# Side-chain replacements in a minibinder against a VOC domain-containing protein

The site on this target, a VOC domain-containing protein from the Terrabacteria group, poses a problem of mixed chemistry. Its strands and loops present phenylalanine, isoleucine, leucine and valine side chains interspersed with charged and amide groups. A binder has to cover the nonpolar surface while leaving the polar groups either paired or open to water.

Target sequence: MTTLKFHHIGRPVSLATIADNPATKYSSLFDMYSLDQQNDLTIPIELHAFGPNCSLDPLIQEQFHVAFTVDDIETALQGQEIIMSLYEPFKGYRCAMVLENGQPVELIETSLSEREIWGDGIFRNSVLYPDGDQR

Starting minibinder, 66 residues: SQFRMLLRLIYLMKRDAASEATDAEKQEIIEIFNALDDRYQKIAMIAMEFFKEKQAEIMAARGLNN

This is the structural model for those sequences.
């Protein structure tokens, strides 16, 4: 039985909004820019901007998503309309995206702590950030 | 659960932003919002801000076309 726990919001923004921030990360996997707002917020927000070569579903590029952790992601995905296939962007962190009534929902199965997820070190040599060293 | 309430509320808020919500649906928005805990109310307010931004973009595009 899958328990859903809210994790974060993903919010699409223009590239100009985050392009000049030195903390902005780039994923060549998706031609996607990301900036985490995980300081003292009660609601963690990831900002995303998308380049012209992004392969992600247009709904992901256009709509905010809500992300929830689940205990067993393969069970949680059964019967769902998948818009981003299950993959492991970081070691110990698997995710997929589905549509629930037209709303993108990210499902996450992870053994990582919140500190590990939002910390700087997890991005080195990851599937999501294959181009490496981030500061 | 808060998850299902949030998703229903997001669906209704999208309909309301598109001027498709009935009076009953507008009332349901108020009821669901008030039943959410504080954290989920903040999530719902972030979603509403996103839909307002999208509405403003649509209106700006209409102004540029006139």
């Amino acid at each position: 039985m899958t328990t859903l726990k809210f994790h974060h919001i993903g919010r699409p923004v223009s590239l100009a909004t985050i392009a000049d921030n030195p903390a902005t990360k780039y994923s060549s996997l998706f031609d996607m820019y990301s900036l985490d707002q995980q300081n003292d917020l009660t609601i963690p927000i990831e900002l995303h901007a998308f380049g012209p070569n992004c392969s992600l579903d247009p709904l992901i590029q256009e709509q905010f998503h809500v992300a929830f952790t689940v205990d067993d992601i393969e069970t949680a995905l059964q019967g769902q309309e998948i818009i981003m296939s299950l993959y492991e962007p970081f070691k110990g962190y698997r995710c997929a995206m589905v549509l629930e009534n037209g709303q993108p929902v990210e499902l996450i199965e992870t053994s990582l702590s919140e500190r590990e997820i939002w910390g700087d070190g997890i991005f080195r040599n990851s599937v999501l950030y294959p181009d490496g060293d981030q500061r | 659960s808060q998850f299902r309430m949030l998703l229903r509320l997001i669906y209704l808020m999208k309909r309301d932003a598109a001027s498709e919500a009935t009076d009953a649906e507008k009332q349901e928005i108020i009821e669901i919002f008030n039943a959410l805990d504080d954290r989920y109310q903040k999530i719902a307010m972030i979603a509403m801000e996103f839909f307002k931004e999208k509405q403003a973009e649509i209106m700006a595009a209409r102004g540029l076309n006139n």

All structures and binding outcomes described here are computed predictions, not measurements.

The starting design meets the target with helices 1 and 3. Each trial makes one replacement in the incumbent, the best design so far, and is judged against it. Replacements always refer to binder positions.

## Trial 1: Phe50Leu

Assuming the binder acquires Phe50Leu, the complex with the target is predicted to be more stable. In helix 3, the phenylalanine rests against target Gln63 and Phe64, whereas the leucine lies between target Arg11 and Phe64. Elsewhere, binder Ile10 reaches target Val66, binder Arg39 leaves target Phe6, and binder Lys14 loses its hydrogen bonds to target Gln103 and the Gly102 backbone. A smaller nonpolar side chain may let the helices settle in a way that outweighs these losses. Phe50Leu is carried forward.

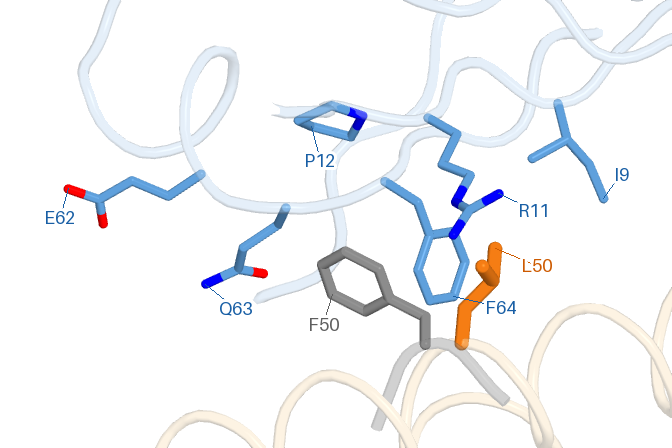
Phe50Leu, with the old side chain in gray, the new one in orange and target residues, including Arg11, Gln63 and Phe64, in blue. These views use one predicted model apiece and draw its polar contacts as dashes; the text follows the consensus of the predictions, so the two can differ.

## Trial 2: Ile43Trp

With Ile43Trp in place, predicted binding is far weaker than for the incumbent. The binder's Ile43, in helix 3, nestles against target Phe6 and the target's own Ile43. The variant cannot be placed reliably on the target, so its contacts are unknown, but an indole ring is probably too large for a space that suits isoleucine. The incumbent stands.

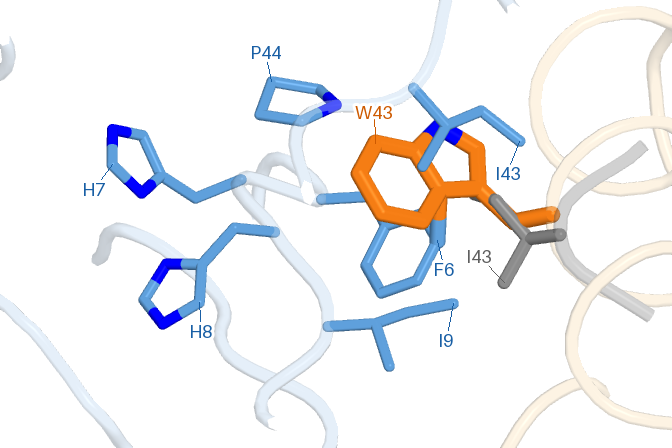
Ile43Trp beside target Phe6, Ile9 and Ile43.

## Trial 3: Leu7Arg

Leu7Arg is a large loss for predicted binding. Binder Leu7, in helix 1, lies against target Glu100, so a salt bridge might seem within reach, yet the arginine variant yields no trustworthy bound arrangement. Target Val66, Phe68 and Val105 are also nearby, and burying a charge among them plausibly costs more than an ion pair could repay. Leucine is retained.

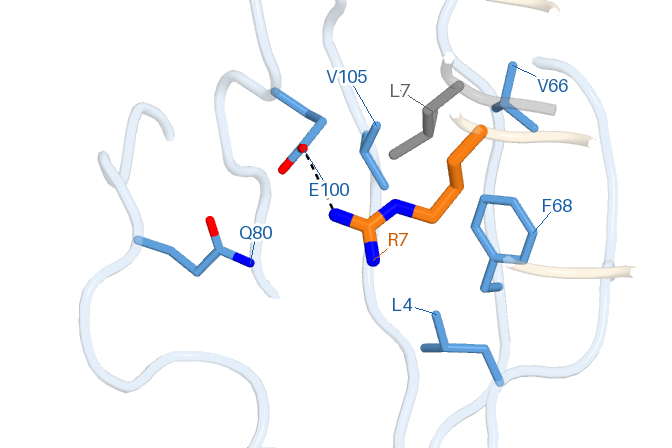
Leu7Arg among target Val66, Phe68, Glu100 and Val105.

## Trial 4: Lys14Ser

Swap in Lys14Ser and the design is expected to end up a much weaker binder. In the incumbent, this helix 1 lysine only grazes target Gln63 and Gly102, and with serine the binder's position becomes uncertain. Such light contacts do not explain so large an effect, although the reach or charge of lysine may matter near these polar loops. The replacement is dropped.

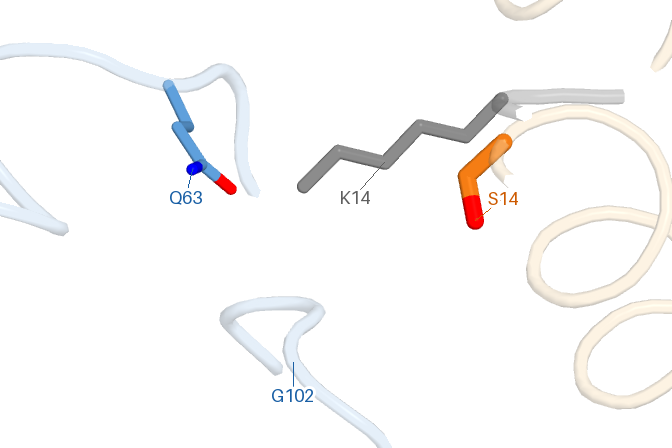
Lys14Ser near target Gln63 and Gly102.

## Trial 5: Leu7Gln

Bearing Leu7Gln, the binder is predicted to bind the target far less strongly. Leucine's contact with target Glu100 gives way to a complex too uncertain to interpret. Glutamine is uncharged and closer to leucine in size, so charge and length alone are unlikely to account for the arginine result. Both outcomes suggest that polarity is poorly tolerated here, and binder Leu7 stays.

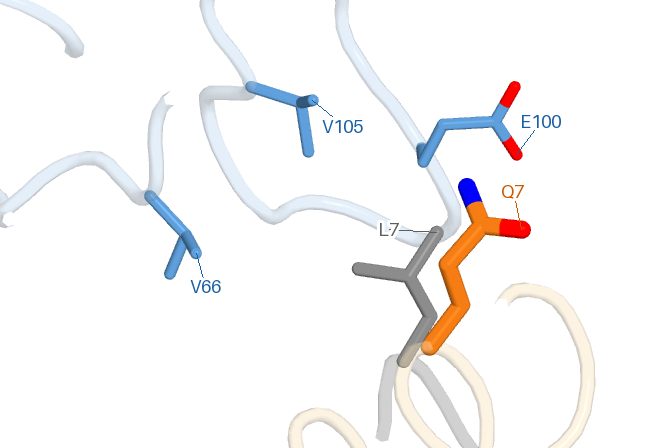
Leu7Gln with target Val66, Glu100 and Val105.

## Trial 6: Ile43Leu

If the binder acquires Ile43Leu, the modelled complex is much less stable. The isoleucine fits against target Phe6 and Ile43, but its isomer gives no dependable docking geometry. Since volume and hydrophobicity hardly change, the likely issue is shape: isoleucine branches at the beta carbon, and leucine one carbon farther out. Together with the tryptophan result, this points to a closely fitted space. The incumbent is unchanged.

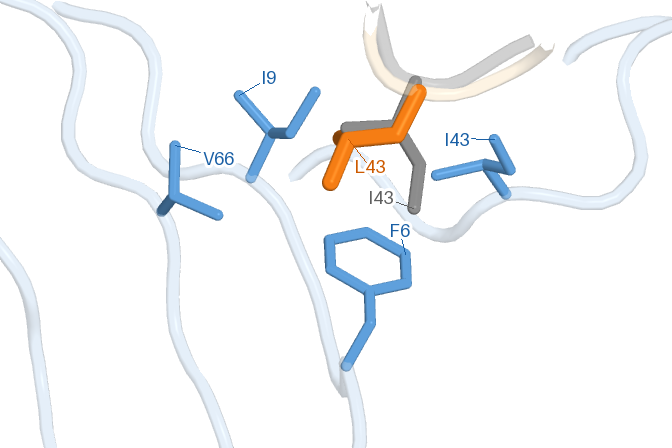
Ile43Leu with target Phe6, Ile9, Ile43 and Val66.

## Trial 7: Arg39Pro

With Arg39Pro in place, computed binding is weaker than for the incumbent. The arginine, in helix 3, donates a hydrogen bond to the backbone of target Thr42 and leans on target Ile43, which proline merely brushes. Binder Tyr11 gains contact with target Asn101, but binder Ile10 and Tyr40 lose their packing against target Val66 and Phe6, respectively. Proline restricts the backbone and lacks an amide hydrogen, so it may disturb the seating of the helix and of the adjacent tyrosine. Arginine is kept.

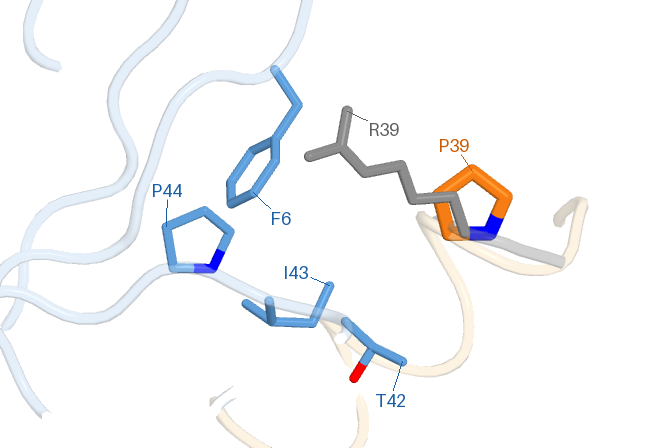
Arg39Pro near target Phe6, Thr42 and Ile43.

## Trial 8: Lys14Ala

Lys14Ala is predicted to be a large loss for binding. The lysine's glancing approach to target Gln63 and Gly102 again offers little explanation, and the variant has no well-defined placement. Alanine favors helices, so the serine result is unlikely to reflect poor helix formation alone. Both replacements remove a long, charged side chain, which is the more plausible common cause. Lysine remains.

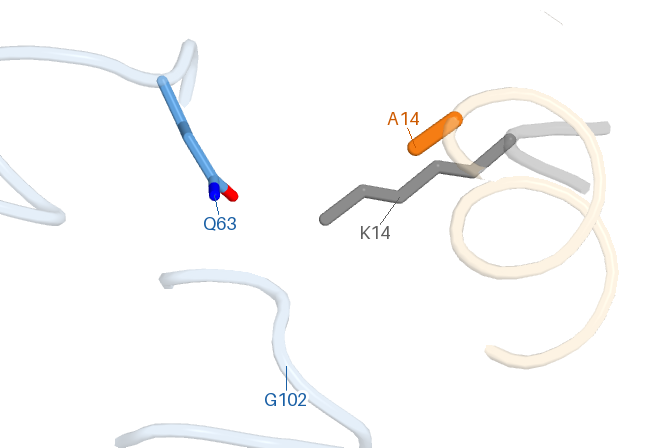
Lys14Ala beside target Gln63 and Gly102.

## Trial 9: Leu7Tyr

Swap in Leu7Tyr and the design ends up a far weaker binder in the prediction. Where leucine contacts target Glu100, tyrosine touches target Val66, Phe68, Glu100, Gln103 and Val105 and forms hydrogen bonds to the target backbone at Val66 and Pro104. Binder Phe51 also reaches target Gln103, but binder Ile10 parts from target Val66, and binder Tyr40 stops packing against target Phe6.

A longer list of contacts need not mean a better fit: the bulky, polar-tipped ring may wedge in at the expense of packing elsewhere. The arginine, glutamine and tyrosine results all fit a preference for a medium-sized, wholly nonpolar side chain, and leucine is retained.

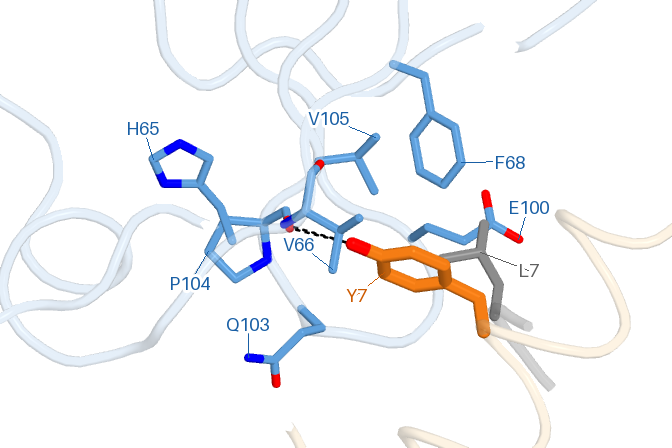
Leu7Tyr among target Val66, Phe68, Glu100, Gln103, Pro104 and Val105.

## Trial 10: Phe3Pro

Bearing Phe3Pro, the binder is predicted to bind the target more strongly. Proline sits against target Leu4 and Phe68, as phenylalanine does, while contacts shift along helix 1. Binder Leu7 moves from target Glu100 to Phe68, binder Tyr11 meets target Asn101, and binder Lys14 forms a hydrogen bond to target Gln63. Binder Tyr40 gives up its contact with target Phe68.

Proline is usually tolerated in the first turn of a helix, where its missing amide hydrogen is not needed. Its compact ring may let helix 1 seat better, with a nonpolar partner for the binder's Leu7. Phe3Pro joins Phe50Leu in the incumbent.

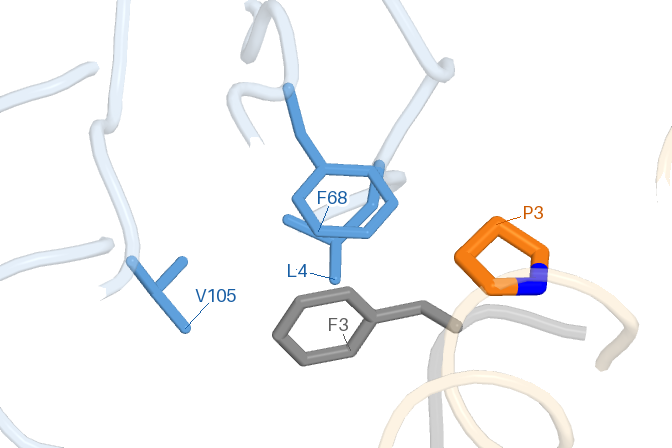
Phe3Pro with target Leu4, Phe68 and Val105.

## Trial 11: Lys42Gln

Assuming the binder acquires Lys42Gln, the complex is expected to be about as stable as before. The lysine, in helix 3, skims target Leu41 and Ile43, and glutamine rests more fully on the latter. Neither the closer contact nor the loss of charge has a clear net effect, which suggests a peripheral position. The replacement is not adopted.

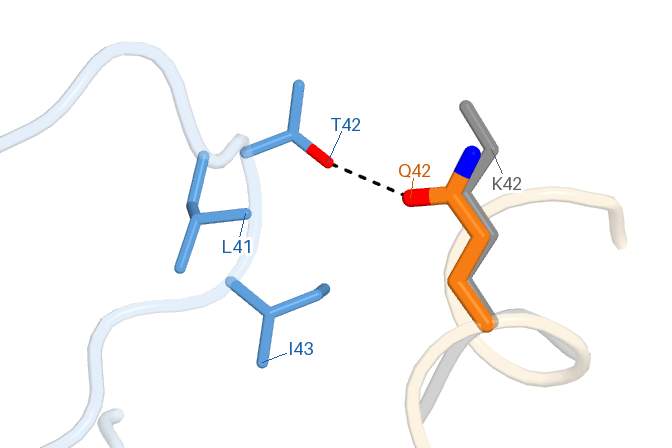
Lys42Gln beside target Leu41, Thr42 and Ile43.

## Trial 12: Arg39His

With Arg39His in place, predicted binding is about the same as for the incumbent. Histidine gives up the arginine's hydrogen bond to the target Thr42 backbone and makes only faint contact with target Phe6, Thr42 and Ile43. That bond therefore seems dispensable, which supports reading the proline result at this position as a backbone effect. The incumbent keeps arginine.

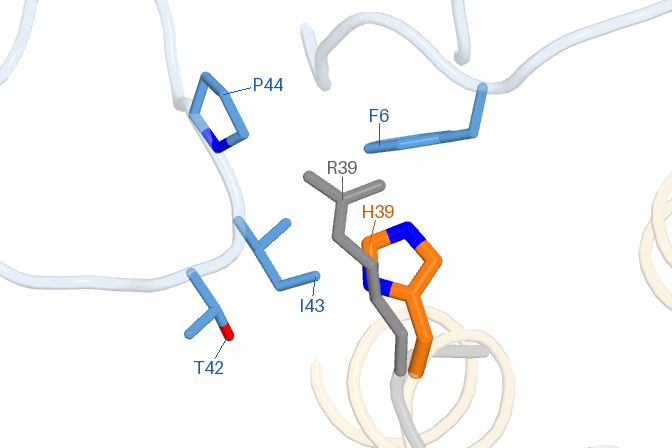
Arg39His near target Phe6, Thr42, Ile43 and Pro44.

## Trial 13: Arg4Pro

Arg4Pro is computed to be binding-neutral. The arginine lies against target Leu4, whereas proline has no persistent partner on the target. The lost contact apparently contributes little, and the position is probably close enough to the start of helix 1 to accommodate proline. The incumbent stands.

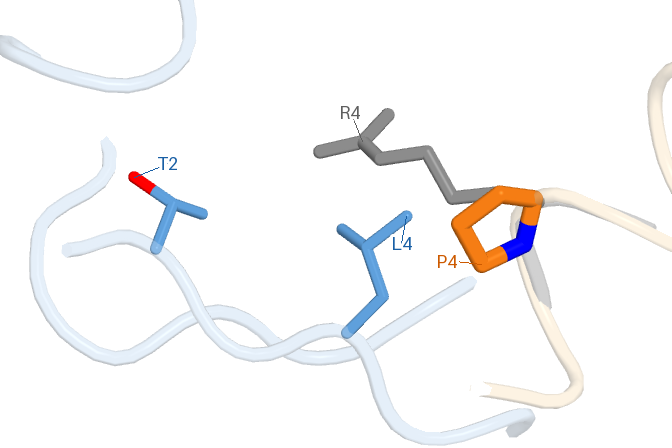
Arg4Pro near target Thr2 and Leu4.

## Trial 14: Phe51Tyr

Swap in Phe51Tyr and the design is predicted to bind much like the incumbent. The helix 3 phenylalanine presses against target Phe64, which tyrosine only grazes. Binder Lys14 switches its hydrogen bond from target Gln63 to Gln103, and binder Lys54 reaches target Glu62. Meanwhile, binder Ile10 and Ile46 lose contact with target Val66 and Ile45, respectively. The gains and losses appear to cancel, and tyrosine is not carried forward.

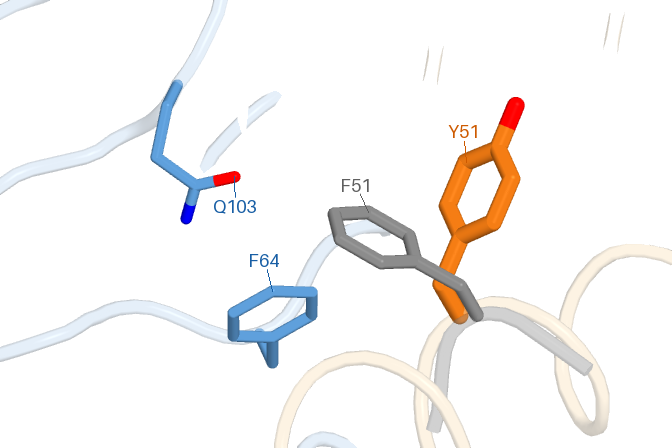
Phe51Tyr with target Phe64 and Gln103.

## Trial 15: Glu53Gln

Bearing Glu53Gln, the binder holds the target with essentially unchanged predicted strength. The salt bridge from this helix 3 glutamate to target Arg11 becomes a hydrogen bond from glutamine. A neutral partner seems sufficient, perhaps because water screens the ion pair and limits its advantage. Glutamate stays.

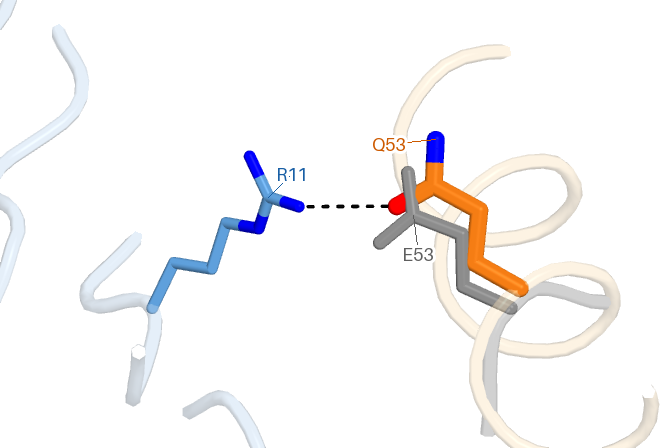
Glu53Gln beside target Arg11.

## Trial 16: Leu6Gln

If the binder acquires Leu6Gln, the complex is predicted to be far less stable. This helix 1 leucine makes only marginal contact with target Phe68, and glutamine makes no lasting contact with the target, while binder Phe51 gains one with target Gln103. These small changes do not account for the loss. One possibility is that leucine helps hold the binder's own helices together, a role for which a polar amide is poorly suited. Leucine is kept.

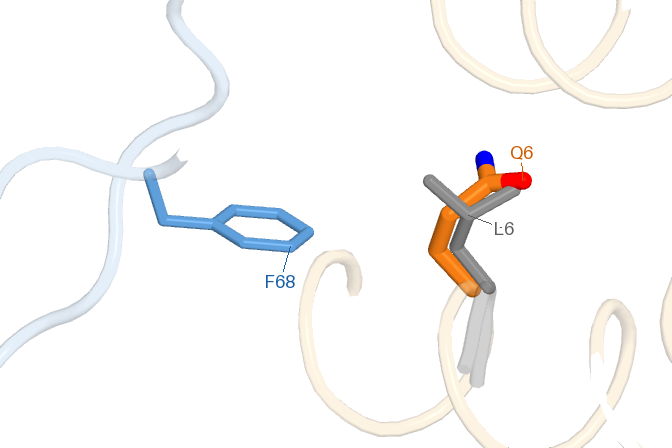
Leu6Gln near target Phe68.

## Trial 17: Phe51His

With Phe51His in place, modelled binding roughly matches that of the incumbent. Like tyrosine, histidine loosens the contact with target Phe64. Binder Lys14 now lies against that ring and bonds to target Gln103, and binder Lys54 meets target Glu62. Binder Ile10 again loses target Val66, and binder Ile46 loses target Ile45. A more polar ring seems to redistribute contacts without net benefit, so the incumbent is unchanged.

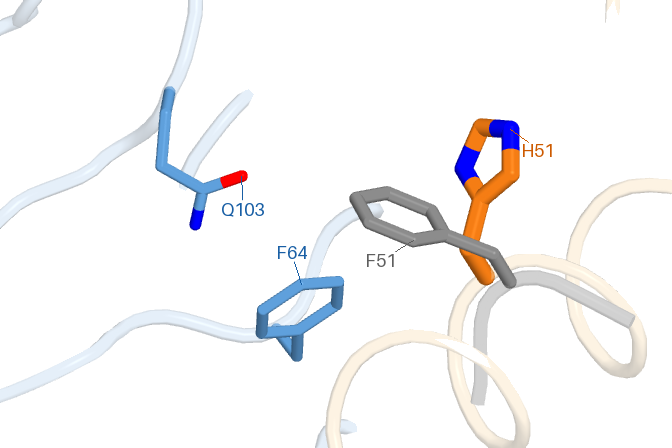
Phe51His beside target Phe64 and Gln103.

## Trial 18: Phe51Val

Phe51Val is a predicted gain for binding. Valine preserves the packing against target Phe64, binder Ile10 moves from target Val66 onto that same ring, and binder Lys14 gains a hydrogen bond to target Gln103. This bond also appears with tyrosine and histidine, so it is unlikely to explain the gain alone. More plausibly, a small nonpolar side chain keeps hold of target Phe64 while making room for binder Ile10. Phe51Val enters the incumbent.

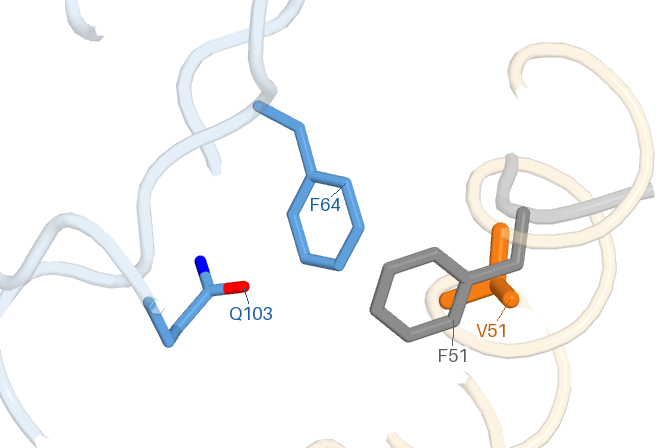
Phe51Val with target Phe64 and Gln103.

## Trial 19: Lys14Leu

Swap in Lys14Leu and the design is expected to end up a weaker binder. Leucine still touches target Gln103 but cannot supply the lysine's hydrogen bond to it. The loss is milder than with serine or alanine, which suggests that both length and a polar tip contribute, although those trials start from an earlier incumbent. Lysine is retained.

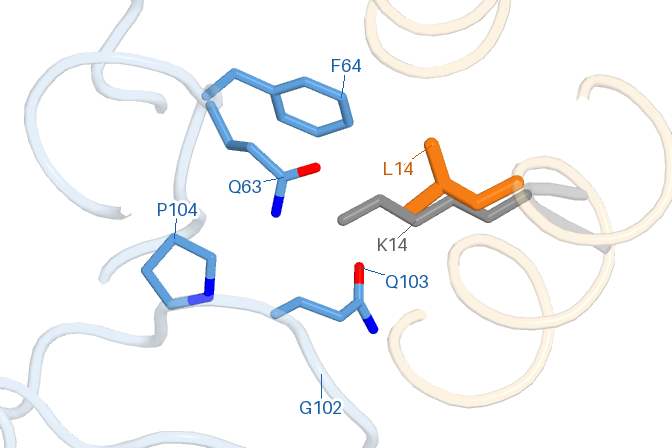
Lys14Leu among target Gln63, Phe64, Gly102 and Gln103.

## The design bearing Phe3Pro/Phe50Leu/Phe51Val

The best design in the series carries Phe3Pro/Phe50Leu/Phe51Val. It is predicted to bind far better than the starting design, and its interface is modelled with confidence.

Final sequence: SQPRMLLRLIYLMKRDAASEATDAEKQEIIEIFNALDDRYQKIAMIAMELVKEKQAEIMAARGLNN

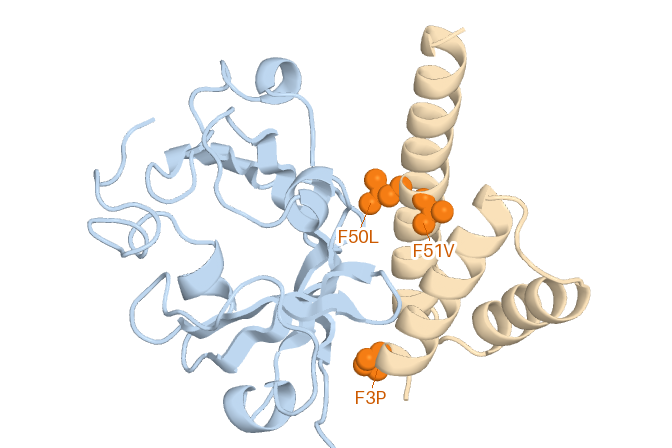
The whole final complex, with the target in pale blue, the binder in pale orange and the Phe3Pro/Phe50Leu/Phe51Val side chains as orange spheres.

## What the predictions favor for this target

The predictions favor compact nonpolar side chains against the target's aromatic and aliphatic surface. Binder Ile10, Ala47, Leu50 and Val51 gather around target Phe64. Binder Pro3 and Leu7 cover target Phe68, with the proline also on target Leu4. Binder Tyr40, Ile43 and Ile46 share the patch formed by target Phe6, Ile9, Ile43 and Ile45. Among the residues compared, a smaller nonpolar one is preferred to phenylalanine at binder positions 3, 50 and 51, leucine is preferred at 6 and 7, and isoleucine at 43. The roles of positions 10, 40, 46 and 47 rest on modelled contacts alone.

Of the polar positions tested, binder Lys14 is the most sensitive, and it appears to need a long side chain able to donate a hydrogen bond to target Gln103. Others are more forgiving: binder position 53 pairs with target Arg11 as either glutamate or glutamine, and positions 4, 39 and 42 each accept a replacement with little predicted change.

The predictions argue against polar side chains at binder positions 6 and 7, bulky rings at 7 and 43, altered branching at 43, short or nonpolar residues at 14, and proline at 39. Overall, they favor a close fit of modestly sized hydrophobic side chains over added bulk or added contacts.